Researcher: The target is a Rab-GAP TBC domain-containing protein from Rhabditida.

Target sequence: MICAVADQKVLRDLVCEKLPKLSSHLRKFEIDLSAFTLSWFLTCFVDIFPHTIYLNTFDVFLYEGNKVLFRFALAVLKLAEASVLECKTIGAVHASLSKVAQQVPDFKTLAQIAFNELNPFPQKAIETKRQFYLAQLTVGFSYFFDCFDINKVW

Starting minibinder sequence: MSKSKRRRLLRYFAIAANEYIELKDKLRELAAESGSEEIQDLVREIVLTTEEAFIRILKIIQQ

Computed backbone of the complex, before any changes:
């Protein structure tokens, strides 16, 4: 859970950098993107993508691990950007974002964006941001739990 | 370092990290409004360097 929450903050930063028009649009309507994308990371897109697409993504996850989640999340959002930008009310934006992953037409289209159009992909920056947000979230909660001692853990 | 001092330092860290996140959002707005690739590159460098520094600070507090 906390790792997935940190990853939503990373995704928000990446959307700001890679999809600035979408980011600006969501900010205008005060939309919390994580309300739609958290489940993507919790499930690794299982039951999020149409059946034929997630079968192809499964092989990529076995090879690449969790780091590819950001590529796929950004690719889905990039595919949907034009449609979401045409939504002019909070309700329309919510409805559009709820459907974006199911509307991916095929794996080839998704992979082209994820592994070509999004390059160069800022992997080191993502790792740094992930560590930063994990630290920020963990420190904020650790006061009441009294269980985080680096030396104690190992 | 004592456990109570470490917890107090971690709270200062959390406060600073939250303030930085607000500053980062403002810097990204500046970069977007500028239309300048040079300003955008500088803001990306500030963000990466600063977040790496926060991680180093955290490791020192927790060692």
């Amino acid at each position: 859970m906390i790792c997935a929450v940190a990853d939503q903050k990373v995704l928000r930063d990446l959307v700001c950098e890679k999809l600035p028009k979408l980011s600006s649009h969501l900010r205008k309507f005060e939309i919390d993107l994580s309300a739609f994308t958290l489940s993507w990371f919790l499930t690794c897109f299982v039951d999020i993508f149409p059946h034929t697409i997630y079968l192809n993504t499964f092989d990529v996850f076995l090879y690449e691990g969790n780091k590819v989640l950001f590529r796929f999340a950004l690719a889905v959002l990039k595919l949907a950007e034009a449609s979401v930008l045409e939504c002019k009310t909070i309700g329309a934006v919510h409805a559009s974002l709820s459907k974006v992953a199911q509307q991916v037409p095929d794996f080839k289209t998704l992979a082209q964006i994820a592994f070509n159009e999004l390059n160069p992909f800022p992997q080191k920056a993502i790792e740094t941001k992930r560590q930063f947000y994990l630290a920020q979230l963990t420190v904020g909660f650790s006061y009441f739990f009294d269980c985080f001692d680096i030396n104690k853990v190992w | 370092m004592s456990k109570s001092k470490r917890r107090r330092l971690l709270r200062y860290f959390a406060i600073a990290a939250n303030e930085y996140i607000e500053l980062k959002d403002k810097l990204r707005e500046l970069a977007a409004e500028s239309g300048s690739e040079e300003i955008q590159d500088l803001v990306r460098e500030i963000v990466l360097t600063t977040e790496e520094a926060f991680i180093r600070i955290l490791k020192i507090i927790q060692q």

All structures and binding effects discussed here are computed predictions, and none has been measured.

The first candidate is Y20L, in the binder's first helix, where the tyrosine rests against target F132. How does it fare?

Modeller: Predicted binding is about the same, so the starting design remains the template, the design each new mutation is made on. Leucine also meets F132, which suggests this contact does not require an aromatic ring.

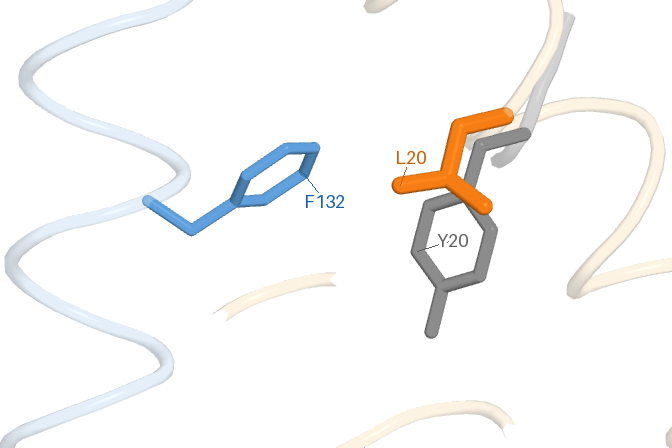
Binder mutation Y20L beside target F132, with the old side chain in gray, the new one in orange and the target in blue. These views use one predicted model apiece and draw its polar contacts as dashes; the text counts only contacts that most of the models share.

Researcher: Binder F54 reaches the same target F132 from the second helix. What does F54S do?

Modeller: It comes out behind in the prediction, and the binder can no longer be placed reliably. A small, polar serine probably leaves bare some of the hydrophobic surface that phenylalanine covers.

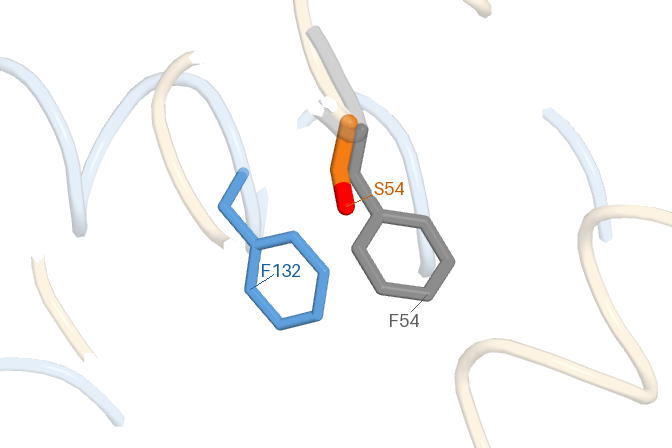
F54S near target F132, with the candidate laid onto the template's pose.

Researcher: Binder I21, in the first helix, sits against target F132, Y133 and Q136. What about I21A?

Modeller: That is a predicted loss, with no dependable bound arrangement to inspect. Alanine's single methyl group is likely too short to fill the space among those residues.

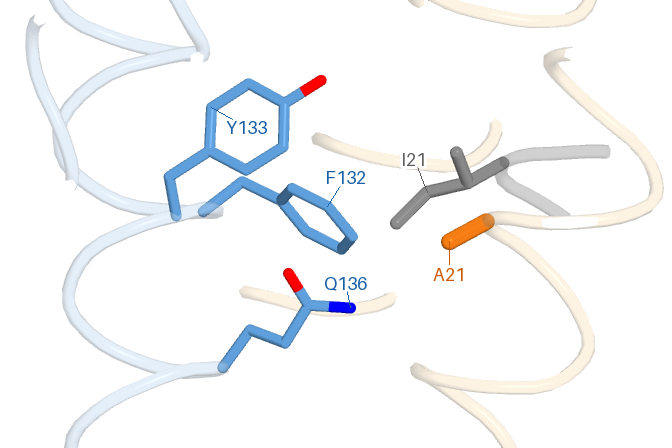
I21A with target F132, Y133 and Q136.

Researcher: And I21W, replacing the same isoleucine amid the same neighbours?

Modeller: It is predicted to bind far more weakly, again without a trustworthy placement. Tryptophan may be too bulky to fit. Taken with alanine, it suggests a site sized for a medium hydrophobic side chain, and I21 stays.

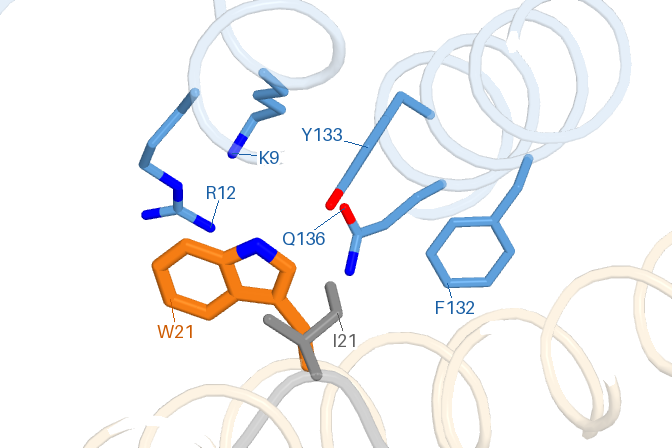
I21W among target K9, R12, F132, Y133 and Q136.

Researcher: In the second helix, binder L58 touches target A135. What happens with L58N?

Modeller: The predicted loss is large, and where the binder sits becomes uncertain. Asparagine is near leucine in size, so polarity is the likelier problem: its amide needs hydrogen-bond partners that an alanine side chain cannot offer.

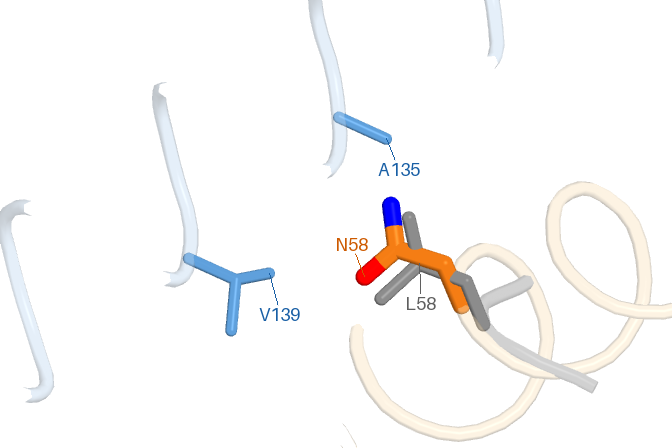
L58N alongside target A135 and V139.

Researcher: Binder R7, early in the first helix, lies against target D146 and forms a salt bridge with it. How does R7K compare?

Modeller: It comes out level in the prediction, and the template keeps arginine. Lysine preserves both the contact and the salt bridge, as one might expect of another long, positive side chain.

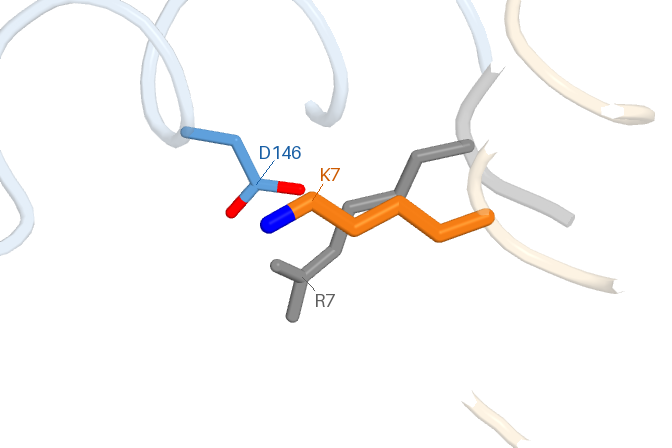
R7K next to target D146.

Researcher: Binder A17, midway along the first helix, contacts target F132 and Q136. What does A17V give?

Modeller: A predicted gain, and this candidate becomes the template. Valine meets the same residues, and its extra methyl groups probably fill the space more snugly. Nearby contacts also adjust: binder L58 reaches target V139, while binder A14 leaves V139, binder I21 leaves target Y133, and binder R7 loses its salt bridge.

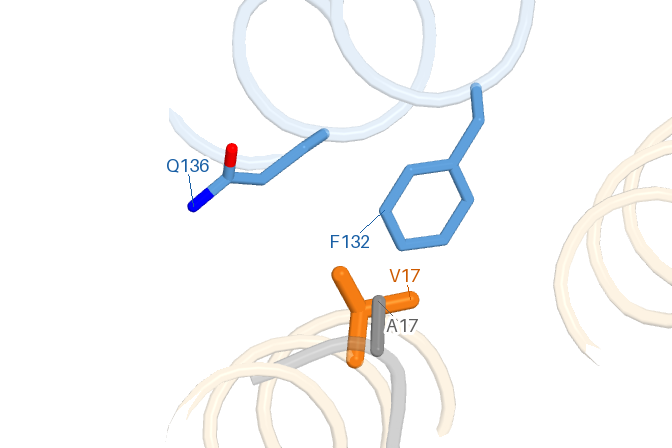
A17V with target F132 and Q136.

Researcher: With V17 in place, binder R7 still touches target D146. What does R7K do on this template?

Modeller: Predicted binding is essentially unchanged, so the mutation is not kept. Lysine touches D146 just as arginine does, and the two seem interchangeable in either setting.

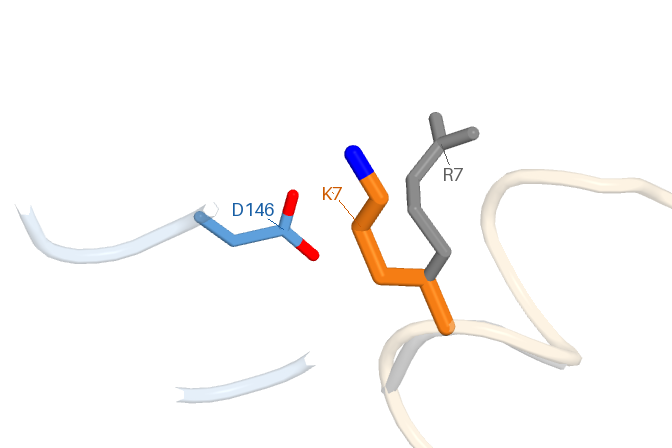
R7K in the V17 template, beside target D146.

Researcher: Back at binder Y20, which leans on target F132, how does Y20H fare?

Modeller: It is predicted to bind more weakly. Histidine only grazes F132, and a new salt bridge between binder E51 and target K129 does not make up the difference. Since leucine is tolerated here, the likely fault is that histidine is too polar to cover the target's ring well.

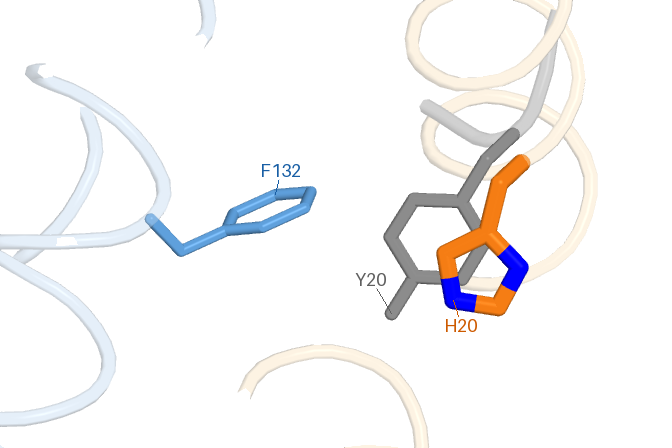
Y20H beside target F132.

Researcher: Binder E29, late in the first helix, lies along target R27. What about E29I?

Modeller: There is no appreciable predicted change, and E29 stays. Isoleucine keeps the contact with R27, so the negative charge appears to contribute little in this template.

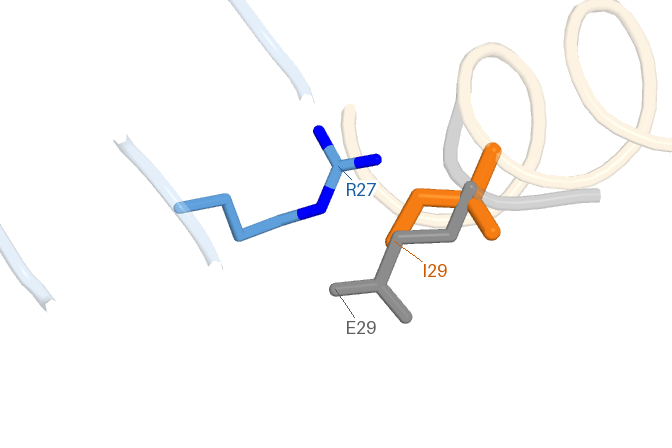
E29I next to target R27.

Researcher: Y20W puts a larger ring where the binder's tyrosine meets target F132. What is the result?

Modeller: It ties with the template in the prediction and is not carried forward. Tryptophan still covers F132, and binder R7 regains its salt bridge to target D146. Tyrosine, leucine and tryptophan all seem to supply enough hydrophobic surface, with no reward for extra size.

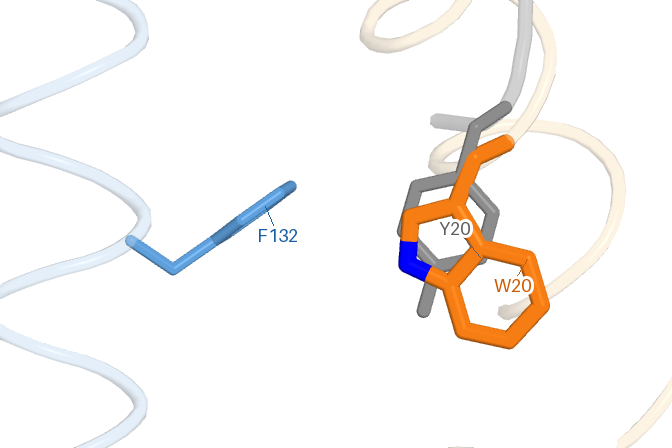
Y20W with target F132.

Researcher: Binder R11, in the first helix, rests on target Y143. How does R11I do?

Modeller: It comes out far behind in the prediction. Isoleucine still touches Y143, and binder E51 gains a salt bridge to target K129, so the contacts do not explain the loss. Arginine can interact favourably with an aromatic ring through its charge, but that is only a possibility here.

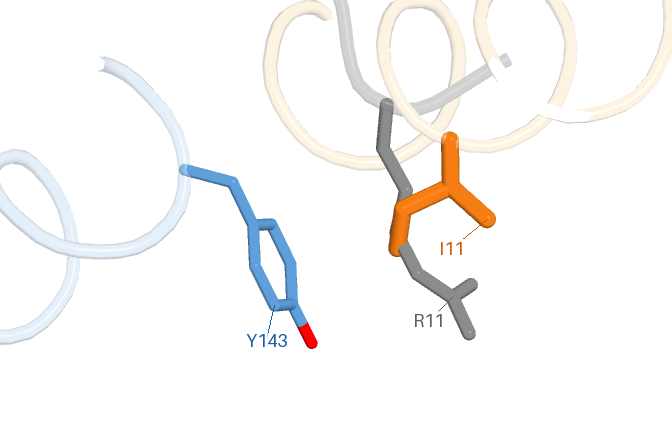
R11I beside target Y143.

Researcher: Binder N18, also in the first helix, hydrogen-bonds to target Q136. What follows from N18Y?

Modeller: A large predicted loss, with no reliable picture of the complex. Tyrosine carries its polar group much farther from the backbone, so it probably cannot reproduce the short amide's bond, and its ring may crowd the interface.

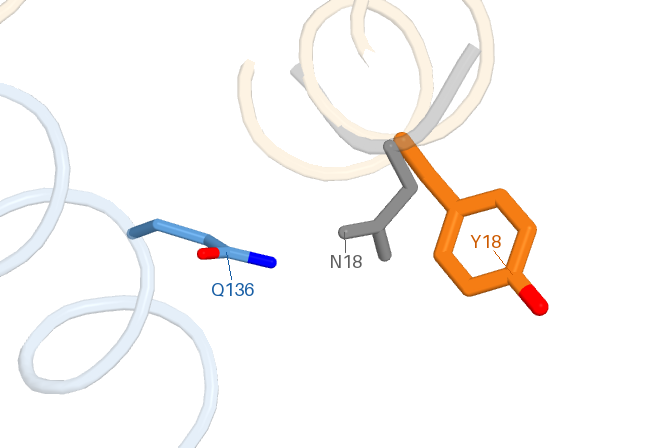
N18Y near target Q136, with the candidate overlaid on the template's pose.

Researcher: In the second helix, binder L48 now sits against target A125 and T128. What does L48D do?

Modeller: Binding is predicted to be weaker. Aspartate hardly reaches either residue, and binder R28 loses contact with target C16. A short, charged side chain is probably a poor match for the methyl groups of alanine and threonine.

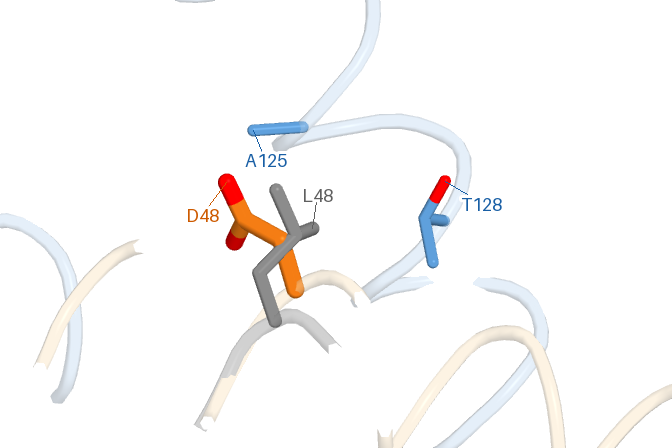
L48D with target A125 and T128.

Researcher: R7Q removes the charge from the binder residue touching target D146. How does that compare?

Modeller: The prediction puts it about even with the template, which stays as it is. Glutamine maintains the contact. Together with the lysine candidates, this suggests that a positive charge opposite D146 is optional.

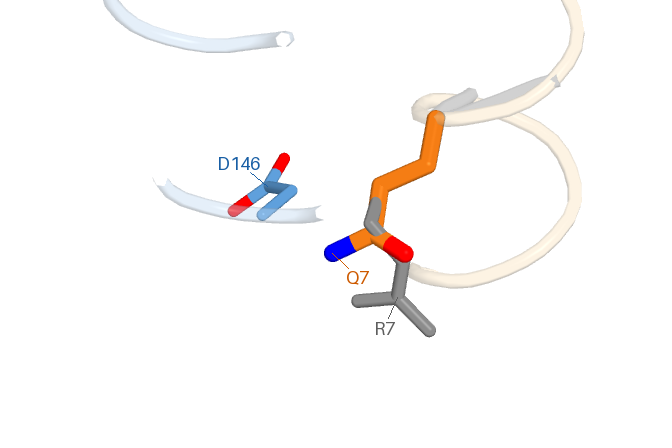
R7Q next to target D146.

Researcher: Binder E51, in the second helix, touches target F132 and lies near target D13, another negative residue. What about E51W?

Modeller: It is predicted to bind much more weakly, and no convincing bound position emerges. Any relief from charge repulsion is apparently outweighed. Tryptophan may not fit, and it cannot form the salt bridge with target K129 that glutamate makes in some other candidates.

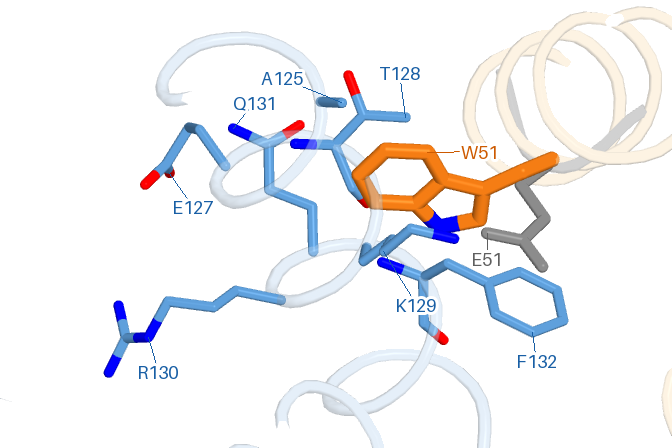
E51W laid onto the template's pose, with target A125, E127, T128, K129, R130, Q131 and F132.

Researcher: Binder F13, in the first helix, contacts target V139. What happens with F13W?

Modeller: This one comes out ahead in the prediction, so W13 joins V17 in the template. Tryptophan keeps V139 and extends to target A135 and Q136, and that broader coverage is the likely benefit. The salt bridge from binder E51 to target K129 appears too, but it also turns up in losing candidates, so it is a less persuasive explanation.

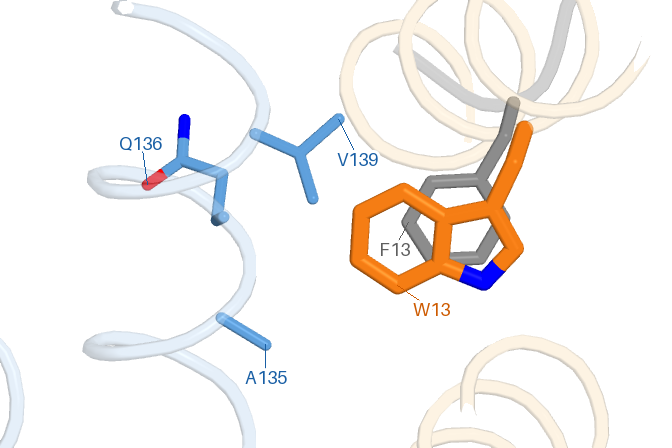
F13W with target A135, Q136 and V139.

Researcher: Binder V47, in the second helix, only brushes target K129. How does V47K fare?

Modeller: It brings a large predicted loss. The new lysine finds no stable partner on the target, and the binder shifts. Binder N18 loses its hydrogen bond to target Q136, binder I21 leaves target F132, and binder R28 loses its salt bridge to target D13. Repulsion from K129 may be the cause, which would show how a marginal position can disturb a whole interface.

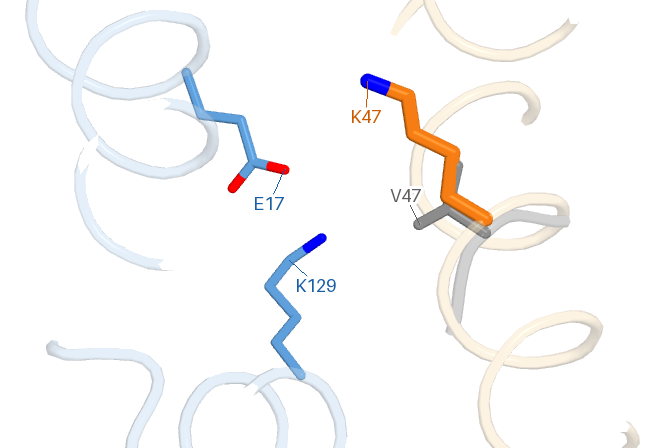
V47K near target E17 and K129.

Researcher: In the template, binder R28 lies against target D13 from the first helix and forms that salt bridge. What does R28Y give?

Modeller: It is predicted to bind more tightly and becomes the template. Tyrosine lies across target D13, C16 and E17 and hydrogen-bonds to target E17 and K129. Next door, binder E29 forms a salt bridge with target R27. This patch mixes positive and negative charges, so a neutral ring whose hydroxyl can both donate and accept hydrogen bonds plausibly suits it better than arginine.

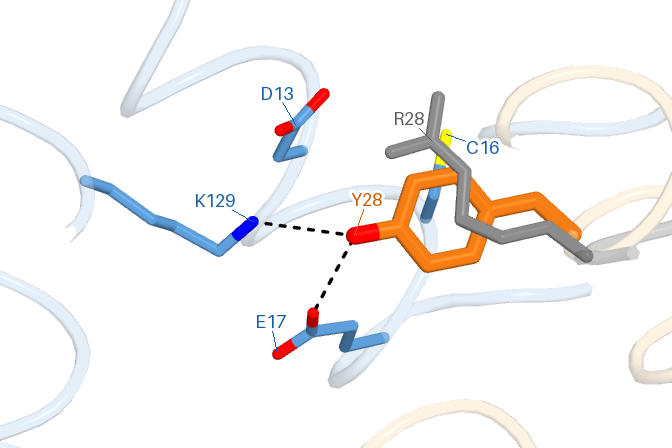
R28Y with target D13, C16, E17 and K129.

Researcher: Which design is best overall?

Modeller: The one combining F13W, A17V and R28Y. It comes out far ahead of the starting design in the prediction, and its interface is modelled with confidence.

Final sequence: MSKSKRRRLLRYWAIAVNEYIELKDKLYELAAESGSEEIQDLVREIVLTTEEAFIRILKIIQQ

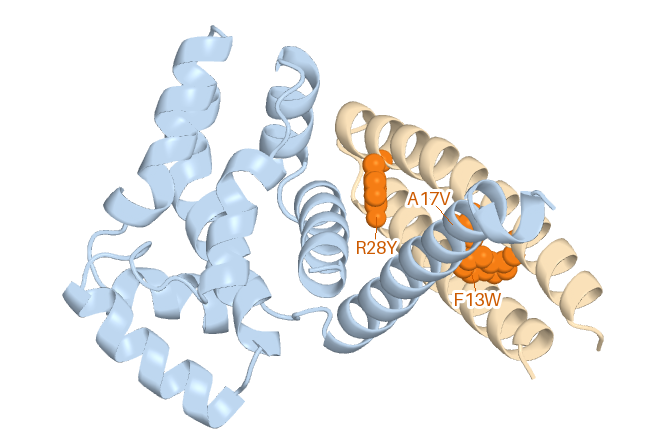
The whole final complex, with the target in pale blue, the binder in pale orange and the side chains changed by F13W, A17V and R28Y as orange spheres.

Researcher: What does this target want from a binder?

Modeller: The predictions favor closely fitted hydrophobic cover along the target's helical stretch from A125 to V139, centred on F132. On the binder's first helix, that means a broad tryptophan at 13, valine over alanine at 17, and a medium side chain such as isoleucine at 21. Position 20 is more forgiving, accepting tyrosine, leucine or tryptophan. On the second helix, L48, F54 and L58 are favored over the polar replacements tried. Binder L10 and I55 also touch this stretch, though no candidate tests them.

Around that core, the predictions favor a short amide at binder 18 for target Q136, arginine at binder 11 by target Y143, glutamate at binder 51 near target K129, and tyrosine at binder 28 for the mixed charges around target E17. Binder positions 7 and 29 tolerate losing their charge, although 29 is tested only before Y28 arrives.

The changes to avoid in the binder, by these predictions, are small or polar residues at hydrophobic contacts, including alanine at 21 and histidine at 20, along with bulky rings at 18, 21 or 51, isoleucine at 11, and lysine at 47 beside target K129.